Engineer: The target is the archaeal acetate–CoA ligase [ADP-forming] II subunit alpha: MNVAVIGASADRKKYGNKAVRAWIAAGHSVYPVNPKENEIEGIRCYKSISEIPVNVDVATLYLPPSAAVLALDQIAEKKVGLVYVNPGVESPELSAKGKTLKLRLINACSILAAGQDPEKL

The starting nanobody, numbered straight along its chain: QVQLQESGGGLVQAGGSLRLSCAASGSISGSVDMGWYRQAPGKQRELVAAISSRGYTYYANSVKGRFTISRDNAANTVYLQMNSLKPEDTAVYYCNVLVLPPLVDFRRYWGQGTQVTVSS

Modelled complex:
């Protein structure tokens, strides 16, 4: 599947980096998104999900709650099938907007959902 | 349909320990993550700990090193050992099961919650 890591990080200690490595290890095509980075883990990093040139099956959010709320508009426009809302990203506003946009939001650790061990990344 | 049965909450002094249990019953197929969420009055619900069917774990930074999640796959039961409890751990703790047969199709089940109160 094509997986967008939104709020990806160049810092290998952060979950936004661990997630890039986890979804690669799970055998998926990974598209990091961070407007402040050109490359993450040797992979082209996109400024926004809209710039990804393929369909996105899964998006996983590693953003502050307010930024995540703003990102949902582009996620909906990209017609993403499933959105992981990782720990620390959740908010009542995010949940409400997701319902309005008819997005499938899962509040979960996406690294565990990918079958990977966050402690070994 | 999955049913969840929680136990083990209560009142404890700071520095104390509690062990939460949650037994899942019903027909479960696919990948199953189990975990614990908590919600304090006036605060957002937060994921505390989760454990995958392969035994891989996640912990919130606020509980890492103090809480241990484990599961008994034969009994479909998840446990949360809570040590060195602090007043800020006071919340309703909810058991959660996430069934992930394919990655884009999921079902989520919640327990009724168990109160944990940590006095100073």
């Amino acid at each position: 599947m094509n997986v967008a890591v939104i709020g990806a990080s160049a810092d290998r200690k952060k979950y936004g980096n661990k997630a890039v490595r986890a979804w690669i290890a799970a055998g998926h095509s990974v598209y990091p998104v961070n407007p402040k980075e050109n490359e993450i883990e040797g992979i082209r990093c996109y400024k926004s999900i809209s710039e990804i040139p393929v369909n996105v099956d899964v998006a996983t959010l590693y953003l502050p709650p307010s930024a995540a709320v703003l990102a949902l508009d582009q996620i909906a426009e990209k017609k993403v099938g499933l959105v992981y809302v990782n720990p620390g990203v959740e908010s009542p506003e995010l949940s409400a907007k997701g319902k309005t946009l008819k997005l499938r939001l899962i509040n979960a650790c996406s690294i565990l959902a990918a079958g990977q061990d966050p402690e070994k990344l | 349909q999955v049913q969840l049965q929680e136990s083990g909450g209560g009142l404890v002094q700071a520095g104390g320990s509690l062990r939460l249990s949650c037994a899942a019953s019903g027909s479960i197929s696919g990948s199953v993550d189990m975990g614990w969420y908590r919600q304090a009055p006036g605060k957002q619900r937060e994921l505390v700990a989760a454990i995958s069917s392969r035994g891989y774990t996640y912990y919130a930074n606020s509980v890492k090193g103090r809480f241990t999640i484990s599961r008994d796959n034969a009994a479909n039961t998840v446990y949360l050992q809570m040590n060195s409890l602090k007043p800020e751990d006071t919340a309703v703790y909810y058991c959660n099961v996430l069934v992930l047969p394919p990655l884009v199709d999921f079902r989520r089940y919640w327990g009724q919650g168990t109160q944990v109160t940590v006095s100073s």

Analyst: Every structure and effect on binding here comes from a computed prediction, not a measurement.

Engineer: What does R54→N do in the binder's CDR2?

Analyst: R54 hydrogen-bonds to the backbone of target G115. The mutant ranks far lower, with no reliable binding arrangement. Asparagine may be too short to reach that backbone.

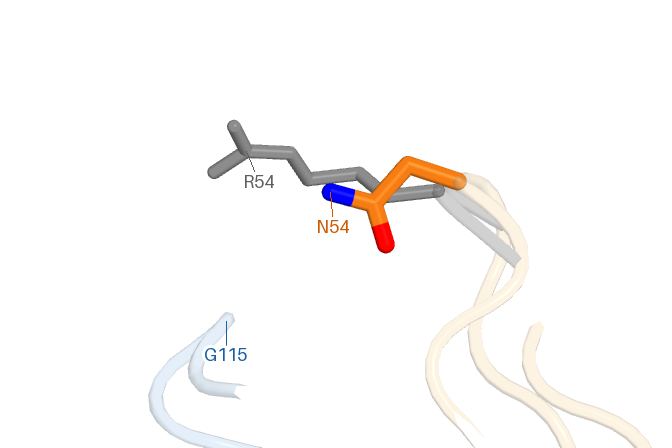
R54→N near target G115, overlaid on the starting pose, with the old side chain gray, the new one orange and target residues blue. Only one of the repeated predictions is pictured each time, with dashes for its possible hydrogen bonds; the description keeps to bonds found in a majority of the models.

Engineer: And Y56→N with F106→Y?

Analyst: Y56 lies against target G115, Q116 and D117, while F106, in CDR3, contacts target L82, R104 and I106. The pair comes out far behind in the prediction, and its placement is uncertain. Losing a ring or adding a hydroxyl beside nonpolar residues could each be responsible.

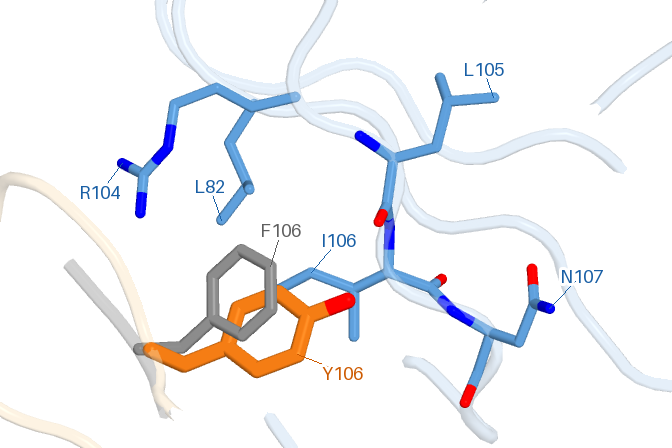
F106→Y overlaid on the starting pose, near target L82, R104 and I106.

Engineer: What about A50→K in CDR2?

Analyst: A50 only grazes target L112. Predicted affinity decreases sharply, and no convincing complex forms. A long, charged lysine probably fits poorly beside that leucine.

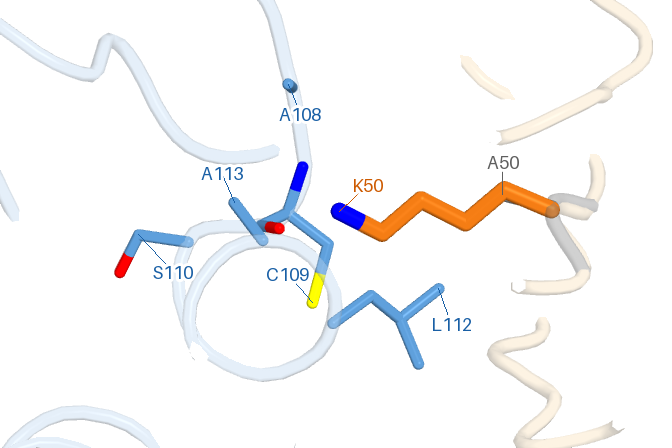
A50→K overlaid on the starting pose, near target C109, L112 and A113.

Engineer: Suppose we combine S52→T and R108→A.

Analyst: S52, in CDR2, brushes target L112, and R108, in CDR3, hydrogen-bonds to the backbone of target N107. Together the swaps are predicted to be very damaging, leaving the docking unresolved. Alanine cannot make arginine's side-chain bond, but threonine may share the blame.

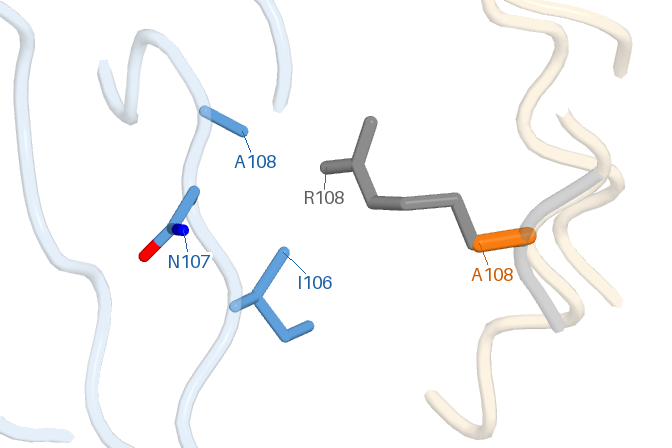
R108→A overlaid on the starting pose, near target I106, N107 and A108.

Engineer: How does R54→V fare with Y58→F?

Analyst: R54 bonds to the target's G115 backbone, and Y58, also in CDR2, rests on target Y15, P87, C109 and L112. This mutant ranks far lower and has no dependable pose. Losing R54 is already costly alone, so phenylalanine's effect remains unknown.

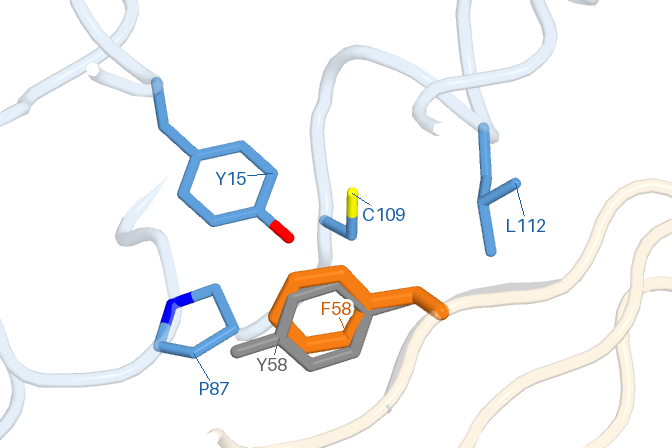
Y58→F overlaid on the starting pose, near target Y15, P87, C109 and L112.

Engineer: And Y56→Q alone?

Analyst: Y56 covers the target's loop from G115 to D117. Predicted affinity decreases steeply, with no clear way of docking. Both amides tried here appear in poorly ranked mutants, suggesting that this loop favors a broad ring.

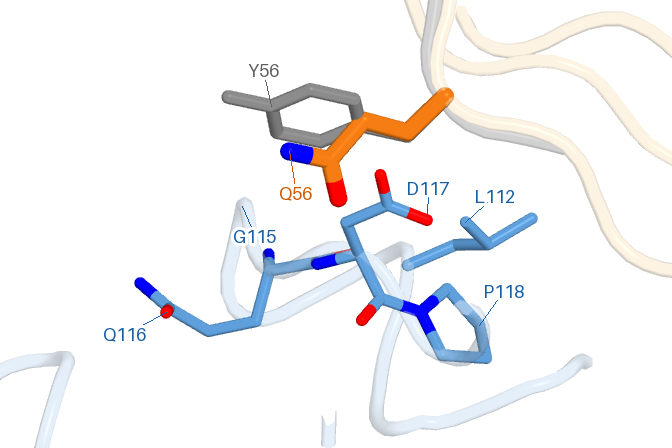
Y56→Q overlaid on the starting pose, near target G115, Q116 and D117.

Engineer: What happens with S52→N?

Analyst: S52 has only that faint contact with target L112. The mutant comes out far ahead in the prediction and becomes the current lead. N52 nestles against L112 and hydrogen-bonds to the target backbone at L112 and Q116. Binder D33 gains a bond to the target's A113 backbone, while Y56 loses touch with target G115. The amide likely reaches backbone groups that serine cannot.

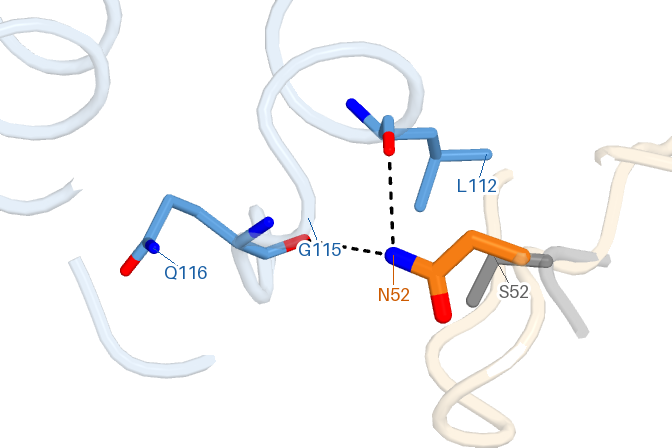
S52→N with target L112, G115 and Q116.

Engineer: Building on that, D33→L and V104→R?

Analyst: D33, in CDR1, has that new bond to target A113. V104, in CDR3, touches target D57 and bonds through its own backbone to target R104. The pair ranks higher and is carried forward. L33 trades the hydrogen bond for packing against target L112, and the binder's new arginine keeps the backbone bond but loses the D57 contact. Leucine against leucine is a plausible benefit, though neither swap is isolated.

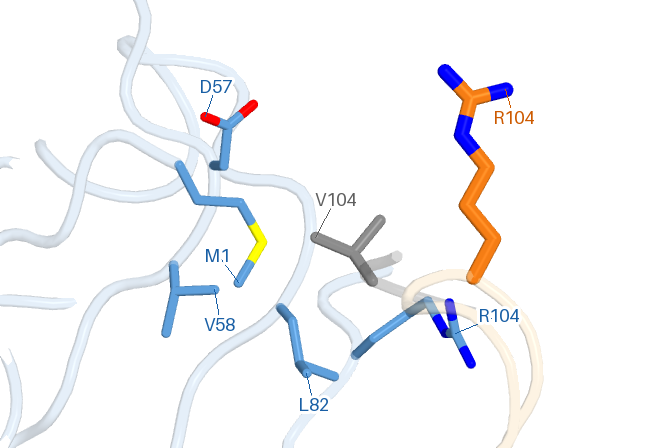
The binder's V104→R with target D57, L82 and R104.

Engineer: What does Y58→L do?

Analyst: Y58 sits on target Y15, P87, C109 and L112. The swap is predicted to be tolerated, with about the same ranking, so the current lead stays. Leucine exchanges target P87 for P118 and keeps the rest, while framework Y37 loses its bond to the target's N107 backbone. Nonpolar bulk seems sufficient here, even without a ring.

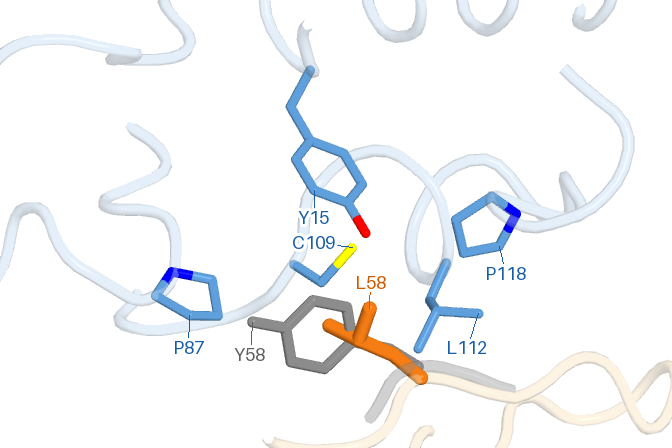
Y58→L with target Y15, P87, C109, L112 and P118.

Engineer: And D105→S in CDR3?

Analyst: D105 forms a salt bridge with target R104 in the starting design but scarcely meets it in the current lead. Predicted affinity is essentially unchanged, and the swap is not kept. Serine's contact is equally faint, suggesting that the charge contributes little here.

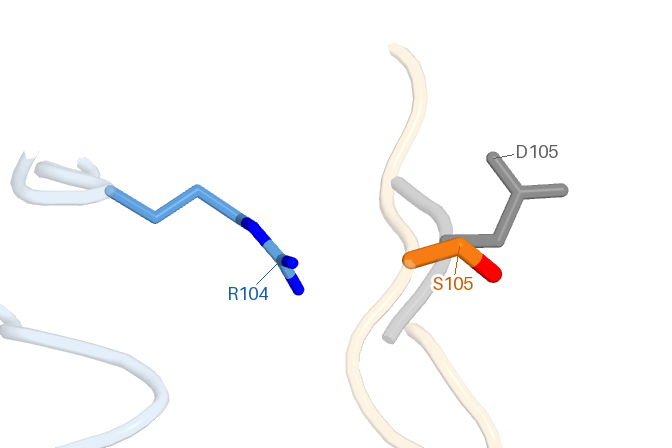
D105→S with target R104.

Engineer: How about Y58→R?

Analyst: Again, tyrosine covers target Y15, P87, C109 and L112. Arginine ranks far lower, and the binder cannot be placed with confidence. Since leucine is tolerated, the likely problem is putting a charge on a largely nonpolar patch.

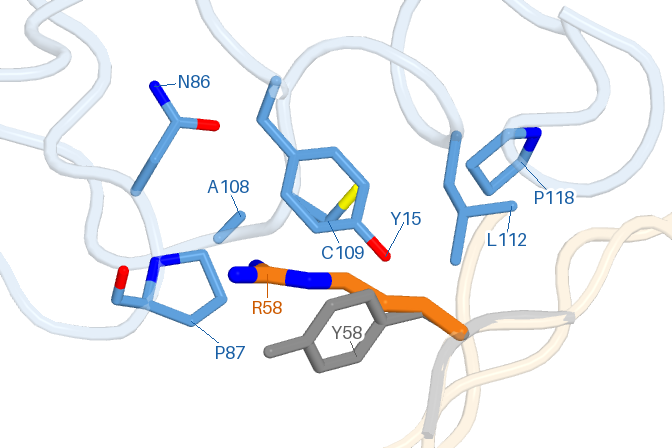
Y58→R overlaid on the current lead's pose, near target Y15, P87, C109 and L112.

Engineer: What of N52→Y?

Analyst: N52 touches target L112 and bonds to the backbone there and at Q116. The swap is predicted to be severely damaging, with no trustworthy pose. Tyrosine is probably too bulky to reproduce the amide's close fit.

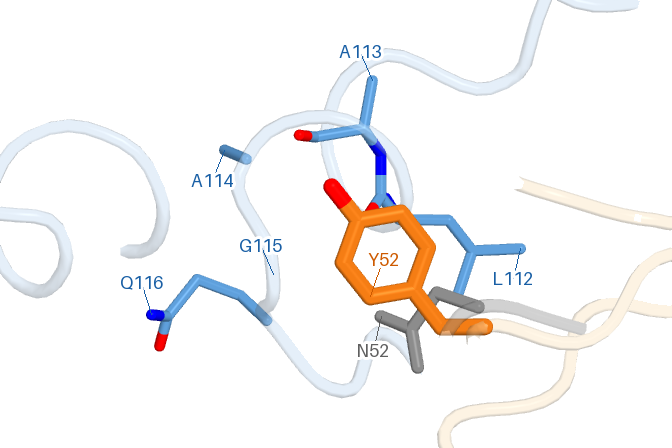
N52→Y overlaid on the current lead's pose, near target L112, G115 and Q116.

Engineer: And S31→N in CDR1?

Analyst: S31 makes no consistent contact with the target. Predicted affinity increases, making this mutant the current lead. N31 hydrogen-bonds to the backbone of target A113, and binder L33 now also leans on A113. As at position 52, asparagine's extra reach probably helps.

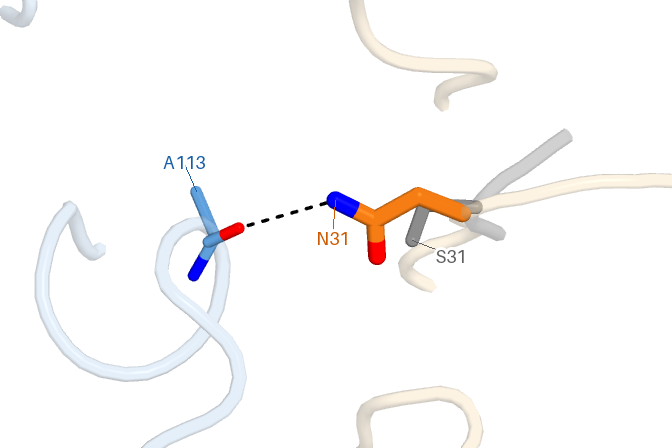
S31→N with target A113.

Engineer: What about R54→A with Y58→S?

Analyst: R54 touches target G115 and bonds to its backbone, while Y58 now contacts target P87, C109 and L112. The mutant comes out far behind in the prediction, without a settled binding mode. Both swaps shorten a contacting side chain, and their costs cannot be separated.

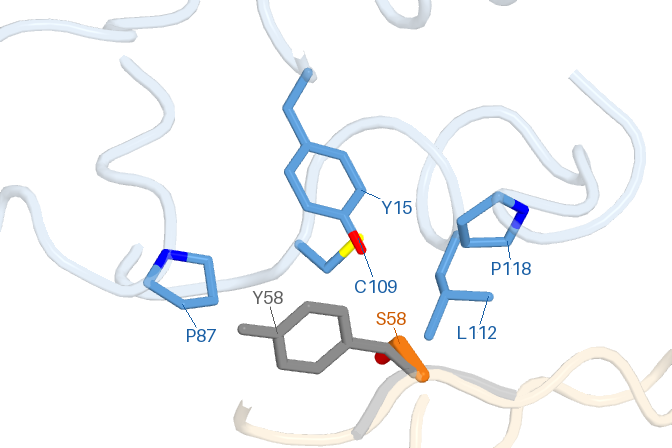
Y58→S overlaid on the current lead's pose, near target P87, C109 and L112.

Engineer: And F106→P?

Analyst: F106 rests on target L82 and I106. The mutant ranks about level, so the current lead stands. Proline keeps those contacts and adds target R104, while binder L100 meets target Y84 and binder P101 meets target L82. These additions may offset the smaller side chain.

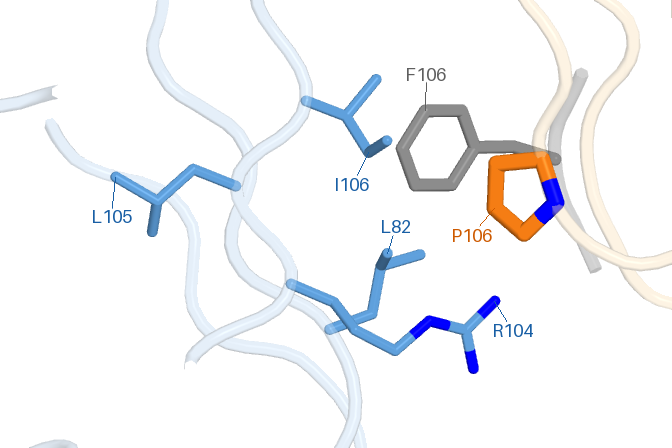
F106→P with target L82, R104 and I106.

Engineer: Which design is best overall?

Analyst: The one carrying S31→N, D33→L, S52→N and V104→R. It ranks far higher than the start and has a confidently predicted interface: QVQLQESGGGLVQAGGSLRLSCAASGSISGNVLMGWYRQAPGKQRELVAAINSRGYTYYANSVKGRFTISRDNAANTVYLQMNSLKPEDTAVYYCNVLVLPPLRDFRRYWGQGTQVTVSS

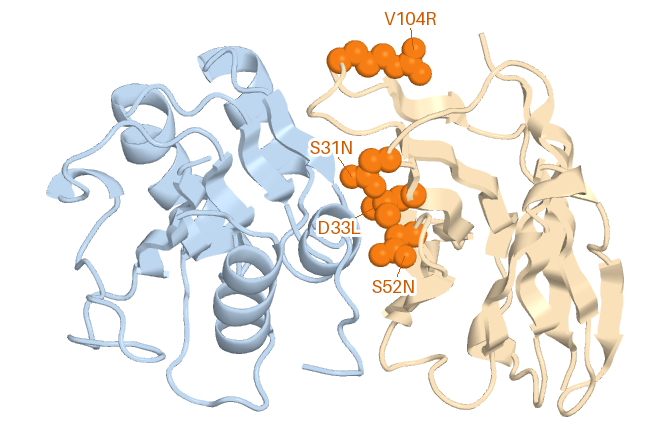
The final complex, with the target pale blue, the binder pale orange and the changed side chains as orange spheres.

Engineer: So what does this target want from a binder?

Analyst: The predictions favor hydrogen bonds to the target backbone from L112 to G115, made by asparagines at binder positions 31 and 52 and a long arginine at 54. Around those, they favor tyrosine at 56 over target Q116 and D117, and tyrosine or leucine at 58 against target C109 and L112. Binder L33 adds nonpolar contact, though its own contribution is uncertain.

In CDR3, phenylalanine or proline at 106 suits target L82 and I106, and the charge at 105 appears dispensable despite its salt bridge in the final model. Binder Y37 and R108 bond to the target's N107 backbone and binder K64 pairs with target E119, but none is changed on its own. The predictions argue against positive charge at binder positions 50 and 58, a bulky ring at 52, shortening R54, and replacing Y56 with an amide.